User: How does this antibody Fv sit on its target, a CATRA-associated small protein domain-containing protein from Micromonosporaceae?
Target: MDLPGSWDYETVQDAVDVLQDLVLWEMSTQRWEHVAAILGRIDAALGARDADELRQAVAELEISGPVRILRIGGKTVTGVPQPVLDLRNTLVHKLTPERRNAPEDDRGRQQPR
Starting design: VH: QVQLVQSGAEVKKPGSSVKVSCKASGGSLSRRPLSWVRQAPGQGLEWMGWILILIGTTNYAQKFQGRVIITADESSNTAYMELNSLKSEDTAVYYCAKYEKSRSRFLPGRPSYFLAIWGQGTMVTVSS VL: DIVLTQTPLSLPVSLGDQASISCRSSQSLLDINGINNLHWYLQKPGQSPKLLIYKNSNRASGVPDRFSGSGSGTDFTLKISRVEAEDLGVYFCSQEDDDFQETFGAGTKLELK

Folding the sequences together gives this model.
């Protein structure tokens, strides 16, 4: 049984991974608004130390990104809007390894610099 | 290691419904999508839909929209697929299969998922 | 809808032969990072499918190195360098799109002459 405020290490790693990916996403304004809402949920879950909400919000973020198979026309999508990038940068900072010790096996993941 | 065990074979009449269960052990179903895939005798694989249990989201193949209902009970680590208004062409083996994601890349868009772990299959025969 | 076309549908072989199975996609499966989102499954007689190759060229755990995937974009090939009896069965390619809609090829039955 996890204590309140205990983080599932896999969820934190998944969050960092998807937050690093999203700076390369190209999506419609409507999809970016959806992503912004999810990032707000992640921020709130971190502040409240709500591990279950963090798991749910990170899972939803993971399925909200594009899988670029083919882009034709491309004219209705944009890269990451500045407000989303600002929130993403705040969340990456809150989730950095300096917040807790990571198990050694997590060092196998590569993170953008 | 996660294992998926499905309910036993069923014989059904046309017009009835079937509900197949898929219970996981050795790991949680909730964090990754779980799909249902069927295979008619002598035929190929046909994706029916998936569920992401943690958030309750389902996604159905267009062919089965309106006839398939995928549900789960997180507390029992069990997913269910219900197919309604059965016809003889619904005779098939029904599989549940759990996705895993690639962990090797930070910079793609959405993570790539693939069906890594499959249940043993459940034969459903629809005959008069 | 993305259609996957496998050829041949039946591939008779002798043990020890090299085998090649083609999968052609109606649209490019190449993602923004240069990764091809195509997977291969083997279904042995009387068994459920098993993952063989993921993301075109990565062998799943326990898959012998005689299996290799190649190709890019719309044209993909699974090769078996020396067919063994345990390799007999039906091979399926698959893909998933941006909305997690999954499709399979019709299958290629690898069988003894």
């Amino acid at each position: 049984m996890d204590l309140p405020g205990s983080w599932d290490y896999e969820t934190v790693q998944d969050a960092v991974d998807v937050l690093q990916d999203l700076v390369l996403w190209e999506m419609s304004t409507q999809r970016w608004e959806h992503v912004a809402a999810i990032l707000g949920r992640i921020d709130a879950a971190l502040g409240a130390r709500d591990a279950d909400e963090l798991r749910q919000a990170v899972a939803e973020l993971e399925i909200s990104g594009p899988v670029r198979i083919l882009r034709i026309g491309g004219k209705t999508v944009t890269g990451v809007p500045q407000p989303v990038l600002d929130l993403r940068n705040t969340l990456v900072h809150k989730l950095t390894p300096e917040r807790r010790n990571a198990p050694e096996d997590d060092r196998g993941r590569q993170q953008p610099r | 290691q996660v294992q998926l065990v499905q309910s036993g074979a069923e014989v059904k009449k046309p017009g009835s419904s079937v509900k197949v269960s898929c219970k996981a052990s050795g790991g949680s179903l909730s964090r990754r999508p779980l799909s249902w895939v069927r295979q008619a005798p002598g035929q190929g694989l046909e994706w029916m839909g998936w569920i992401l249990i943690l958030i309750g989201t389902t996604n159905y193949a267009q062919k089965f929209q309106g006839r398939v209902i995928i549900t789960a009970d997180e507390s029992s680590n069990t997913a269910y697929m219900e197919l309604n208004s059965l016809k003889s062409e619904d005779t098939a083996v029904y599989y549940c299969a759990k996705y895993e994601k690639s962990r090797s890349r930070f910079l793609p868009g959405r993570p790539s998922y693939f069906l890594a772990i499959w249940g043993q299959g459940t034969m459903v025969t629809v005959s008069s | 809808d993305i259609v996957l076309t496998q050829t041949p549908l039946s591939l008779p072989v002798s043990l020890g032969d090299q085998a090649s199975i083609s999968c052609r996609s109606s649209q490019s499966l190449l993602d923004i990072n240069g990764i091809n989102n195509l997977h291969w499954y083997l279904q042995k007689p009387g068994q459920s499918p098993k993952l063989l190759i993921y993301k075109n060229s990565n062998r799943a755990s326990g898959v012998p190195d005689r299996f290799s995937g190649s190709g890019s974009g719309t044209d993909f090939t699974l090769k078996i360098s020396r067919v063994e009896a345990e390799d007999l069965g039906v091979y399926f390619c698959s893909q998933e799109d941006d909305d997690f809609q999954e499709t399979f090829g019709a299958g290629t039955k690898l069988e003894l002459k």

Advisor: Structures and binding changes here all come from prediction, not experiment. Numbering is sequential along each chain; binder residues are marked VH or VL, and the rest are the target's.

VH Arg31, Arg32, Lys101 and Arg103 form salt bridges with an acidic patch of Asp8, Glu10, Asp14 and Glu62. VH CDR2 lies along the helix from Arg55 to Ile63, while VH Arg110 and VL Asp98 meet the following loop. This design is the first reference.

User: What does VH p.Leu54Pro do? The leucine rests against Arg55 and Gln56.

Advisor: Computed binding barely moves. Proline keeps both neighbours and adds Ala59, so a compact ring seems adequate here, though VH Arg31 loses its bridge to Asp8.

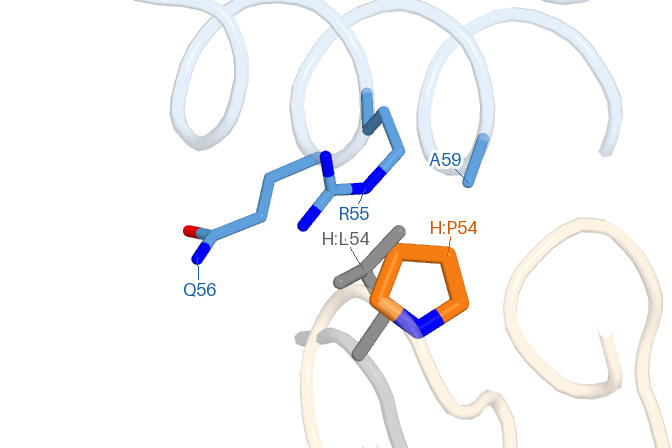
VH p.Leu54Pro beside Arg55, Gln56 and Ala59, with the old side chain gray, the new one orange and target residues blue. These views use one predicted model apiece and draw its polar contacts as dashes; the text goes by what most predictions agree on, which may be fewer bonds.

User: And VH p.Phe106Trp/p.Arg110Pro/p.Tyr113Glu? The phenylalanine has no stable contact, the arginine lies across Glu62, Ile63 and the loop, and the tyrosine hydrogen-bonds to Glu62.

Advisor: Predicted binding is about level. Proline touches only Pro66, and the other two have no steady partner. New contacts, including a VH Arg32 bridge to Glu62, may compensate.

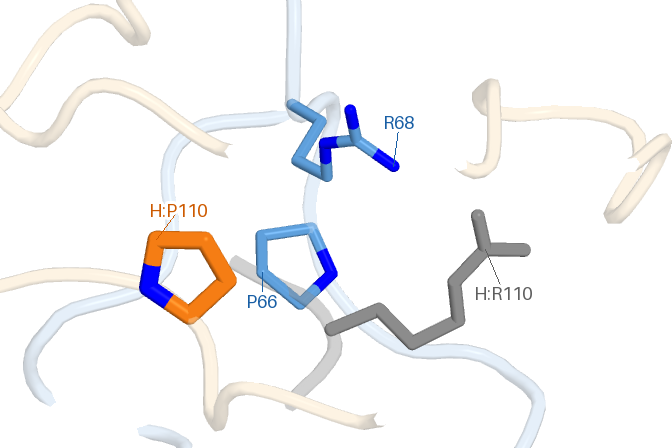
VH p.Arg110Pro near Pro66 and Arg68, with the old binder laid onto the new pose.

User: VH Leu107 makes no lasting contact. What about VH p.Leu107Trp?

Advisor: Computed binding is essentially unchanged. Tryptophan finds no partner either, so its bulk apparently goes unused.

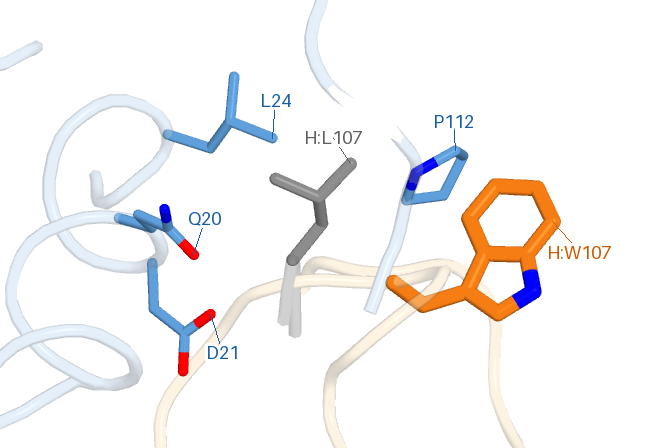
VH p.Leu107Trp with Gln20, Asp21, Leu24 and Pro112.

User: What about VL p.Asn37Tyr, where the asparagine just grazes Val67?

Advisor: Computed binding goes up, making this variant the reference. Tyrosine has no steady contact itself, but VL Leu30 now meets Ile69, VL Ile32 meets Ile72, and the VH Gly109 backbone bonds to Trp25, while a few other contacts fade. The ring may act indirectly, by reseating the binder's loops.

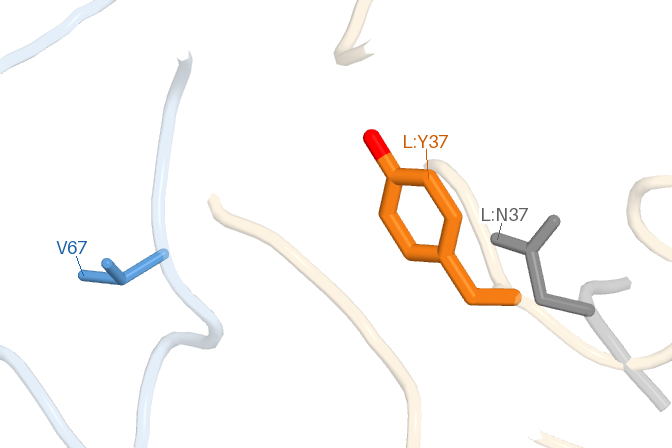
VL p.Asn37Tyr near Val67.

User: Next is VH p.Arg31Lys/p.Phe106Ile/p.Tyr113Trp. The arginine bridges Asp8, Glu10 and Asp14, the phenylalanine has no steady partner, and the tyrosine bonds to Glu62.

Advisor: There is little change in computed binding. Lysine keeps the bridges except to Asp14, isoleucine reaches Gln20, and tryptophan leans on Glu62 and Ile63. Added packing may offset lost polar contacts.

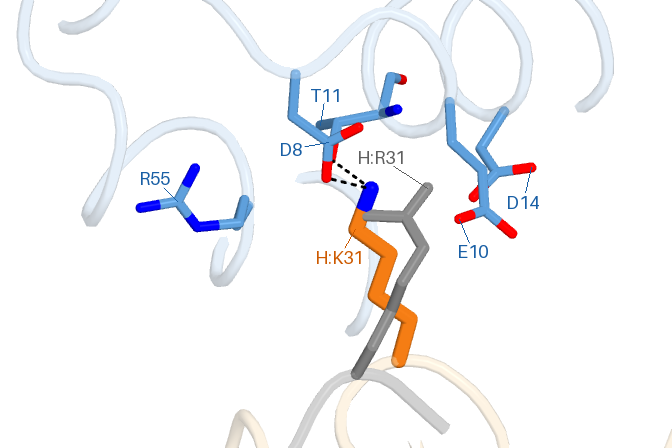
VH p.Arg31Lys among Asp8, Glu10, Thr11, Asp14 and Arg55.

User: VL Asp97 only brushes Arg68. How does VL p.Asp97Thr fare?

Advisor: Predicted binding holds steady. Threonine is just as peripheral, and losing a bridge between VL Asp99 and Arg71 has no evident cost.

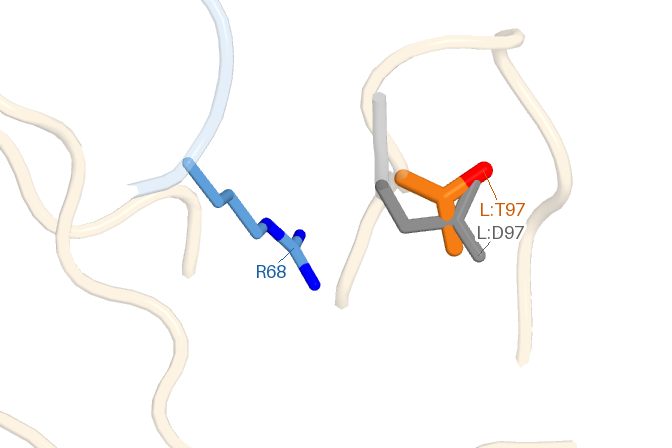
VL p.Asp97Thr beside Arg68.

User: Consider VH p.Leu54Gly with VL p.Leu30Ile/p.Asn33Val. VH Leu54 contacts Arg55 and Gln56, VL Leu30 packs and backbone-bonds with Ile69, and VL Asn33 bonds to the Leu24 backbone.

Advisor: Computed binding goes down. Glycine hardly reaches Gln56, isoleucine keeps only the backbone bond, and valine's side chain cannot hydrogen-bond. Each gives something up, so none can be singled out.

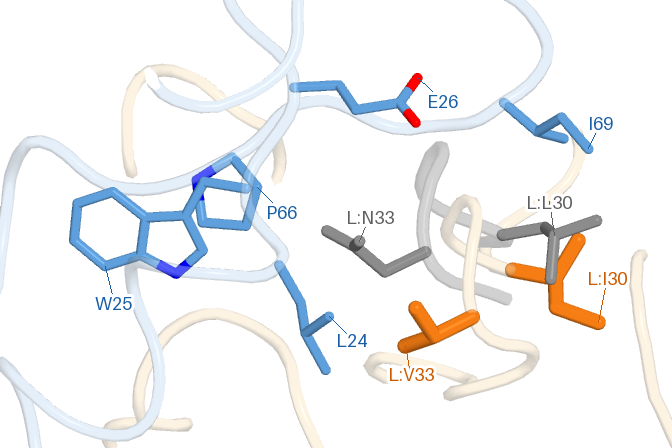
VL p.Leu30Ile/p.Asn33Val with Leu24, Trp25, Glu26, Pro66 and Ile69.

User: What about VH p.Arg31Lys alone? Besides its salt bridges, the arginine bonds to Thr11.

Advisor: The variant matches the reference in computed binding. Lysine retains the bridges and the Thr11 bond, suggesting that either long, positive side chain serves.

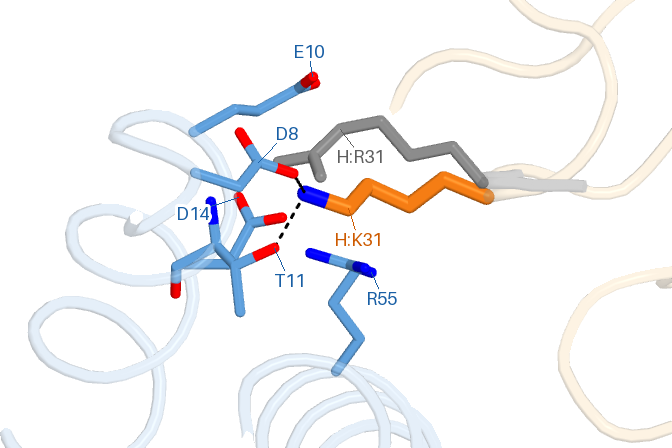
VH p.Arg31Lys with Asp8, Glu10, Thr11, Asp14 and Arg55.

User: VH Lys101 pairs with Asp14 and Glu62. What follows from VH p.Lys101Gly?

Advisor: Computed binding goes down sharply, and the pose is too uncertain to read contacts from. The lysine probably anchors the binder between acids on separate target helices, though glycine could also loosen VH CDR3.

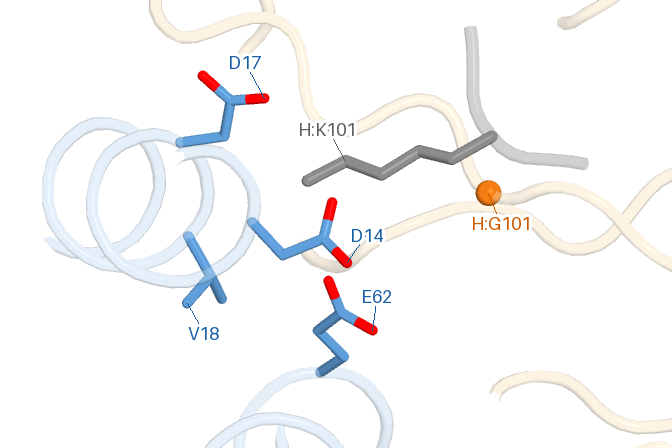
VH p.Lys101Gly laid onto the reference pose, near Asp14, Asp17, Val18 and Glu62.

User: And VH p.Arg103Lys, where the arginine bridges Glu10?

Advisor: No real difference appears in predicted binding. Lysine has no stable contact, so that bridge seems dispensable in this pose.

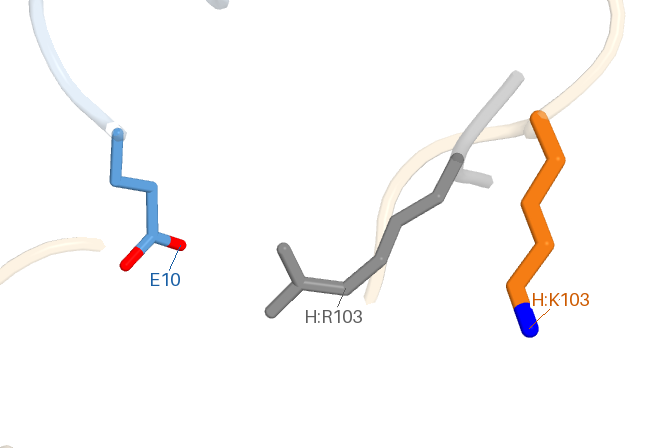
VH p.Arg103Lys near Glu10.

User: VH Pro111 sits against Glu62. What does VH p.Pro111Thr give?

Advisor: With threonine, computed binding goes up, and this becomes the reference. It hydrogen-bonds to Asp21, plausibly because its hydroxyl offers the carboxylate a donor that proline lacks. The pose shifts: VH Arg32 bridges Glu62, VH Pro33 meets Ile63 and VH Leu52 meets Ala59, while VH CDR3 releases Leu24, Trp25 and Gly65.

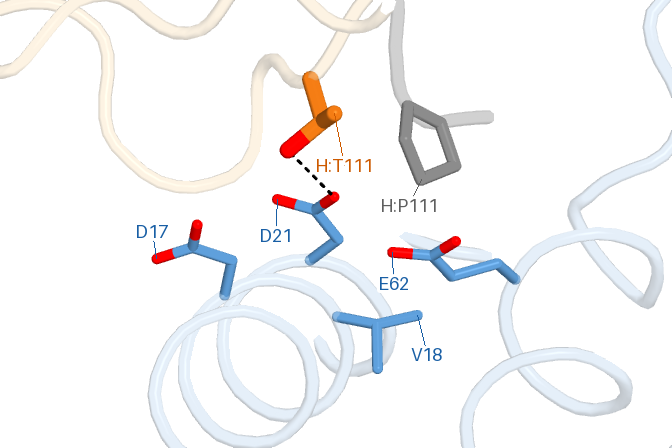
VH p.Pro111Thr with Asp17, Val18, Asp21 and Glu62.

User: What about VH p.Thr111Ala, at the residue now bonded to Asp21?

Advisor: Here computed binding goes down a long way. Alanine bonds to Asp21 only through its backbone, and the pose moves, separating VH Pro33 from Ile63, VH Lys101 from Asp17 and VL Glu96 from Arg68. Threonine's advantage therefore probably comes from its side chain, beyond merely replacing proline.

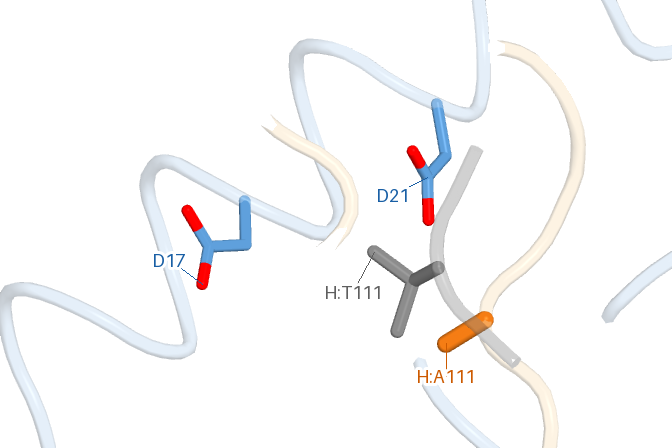
VH p.Thr111Ala beside Asp17 and Asp21.

User: Take VH p.Leu54Ile with VL p.Asp31Thr/p.Asp99Tyr. The leucine contacts Arg55 and Gln56, VL Asp31 touches Arg68, and VL Asp99 has no steady partner.

Advisor: Computed binding stays roughly where it is. Isoleucine and threonine preserve the old contacts, and tyrosine settles against Gly65 and Arg68. Lost VH packing at Glu10, Glu62 and Ile63 may cancel any benefit.

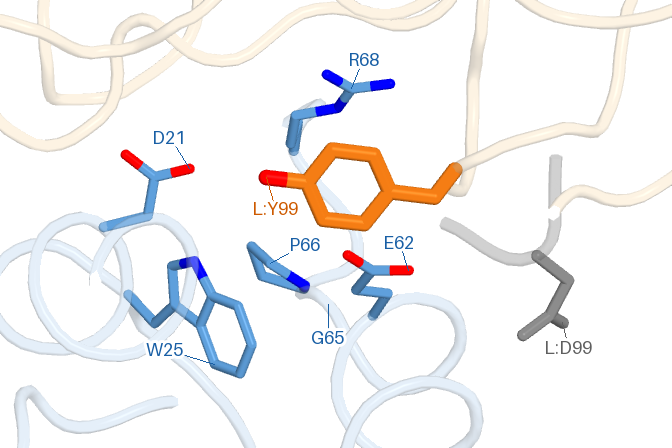
VL p.Asp99Tyr with Asp21, Trp25, Glu62, Gly65, Pro66 and Arg68, the old binder laid onto the new pose.

User: How about VH p.Arg31Leu with VL p.Leu30Phe/p.Phe100His? The arginine engages Asp8, Glu10, Thr11 and Asp14, the leucine skims Arg68, and the phenylalanine contacts Ile63 and Arg68.

Advisor: This time computed binding goes down. In a shifted pose, VH Leu31 scarcely reaches Glu10, VL Phe30 grazes Leu70, and VL His100 packs against Ile63 and Val67 and bonds to target backbone. Removing a positive charge from the acidic patch is a likely cause, but it is not isolated.

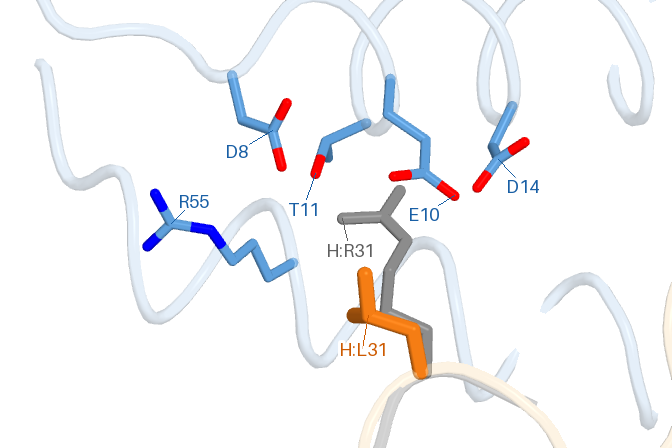
VH p.Arg31Leu among Asp8, Glu10, Thr11, Asp14 and Arg55.

User: And VH p.Ile55Ser/p.Thr57Ile with VL p.Glu96Leu? The isoleucine lies on Ala59 and Glu60, the threonine has no lasting contact, and the glutamate bridges Arg68.

Advisor: Computed binding goes up, and the variant takes over as the reference. The pose shifts, with VH Ser55, Ile57 and Leu52 against Glu60, VH Trp50 on Ile63 and VL Leu96 on Val67. Broader nonpolar packing may outweigh the lost salt bridges, from VL Glu96 and from VL Asp98 to target Arg31, but the credit belongs to the substitutions jointly.

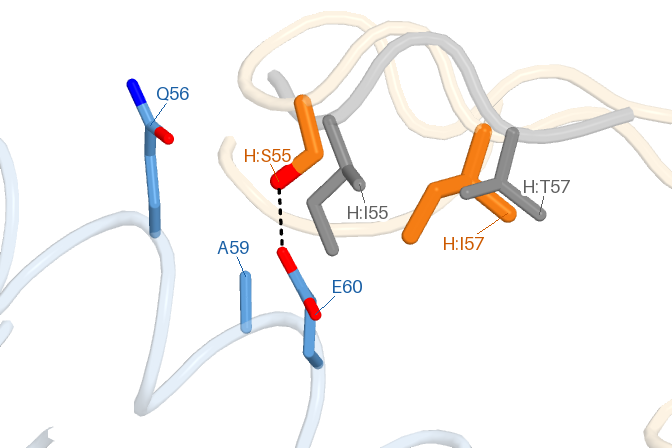
VH p.Ile55Ser/p.Thr57Ile beside Gln56, Ala59 and Glu60.

User: VL Leu29 leans on Arg68. What does VL p.Leu29Ile do?

Advisor: It leaves computed binding much the same. Isoleucine only brushes Arg68, so this packing probably contributes little.

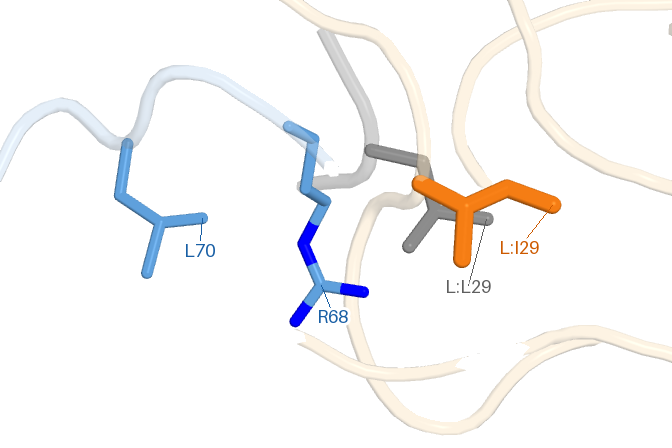
VL p.Leu29Ile near Arg68 and Leu70.

User: What about VL p.Asp99Tyr alone? The aspartate now bridges target Arg31.

Advisor: Predicted binding neither rises nor falls appreciably. Tyrosine packs against that arginine, perhaps standing in for the charge pair, while VL Asp98 loses its bond to the Val67 backbone.

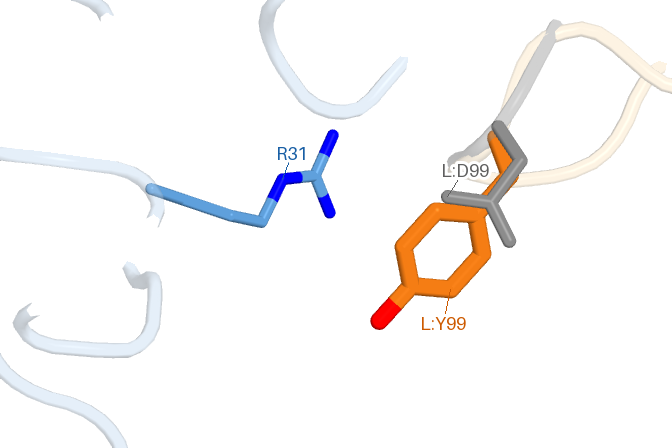
VL p.Asp99Tyr beside target Arg31.

User: Which design is best overall, and what does this target want?

Advisor: The standing reference, with VH p.Ile55Ser/p.Thr57Ile/p.Pro111Thr and VL p.Asn37Tyr/p.Glu96Leu, has far higher computed binding than the start and a confidently predicted interface.
Final design: VH: QVQLVQSGAEVKKPGSSVKVSCKASGGSLSRRPLSWVRQAPGQGLEWMGWILILSGITNYAQKFQGRVIITADESSNTAYMELNSLKSEDTAVYYCAKYEKSRSRFLPGRTSYFLAIWGQGTMVTVSS VL: DIVLTQTPLSLPVSLGDQASISCRSSQSLLDINGINYLHWYLQKPGQSPKLLIYKNSNRASGVPDRFSGSGSGTDFTLKISRVEAEDLGVYFCSQLDDDFQETFGAGTKLELK

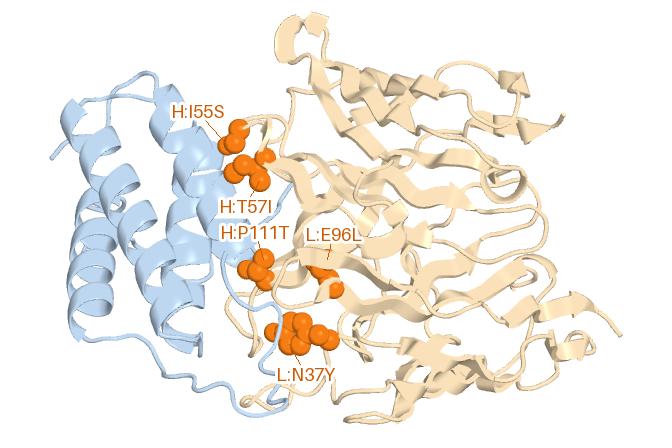
The whole final complex, target pale blue and binder pale orange, with side chains changed from the start as orange spheres.

The predictions favor long, positive side chains facing the acidic patch, above all VH Lys101, which in this design bridges Asp14, Asp17 and Glu62. Arginine or lysine suits VH 31, and threonine at VH 111 supplies a hydroxyl for Asp21.

They also favor mostly nonpolar packing from Ala59 to Ile63 and on the Val67 to Ile69 loop. VH Trp50, Leu52 and Ile57 and VL Leu96 and Phe100 provide it, along with VL Tyr37, which now touches Val67 and Arg68.

The clearest things to avoid are glycine at VH 101 and alanine at VH 111. Leucine at VH 31 and glycine at VH 54 are suspect, though seen only in combinations, and extra bulk at VH 107 brings no predicted gain.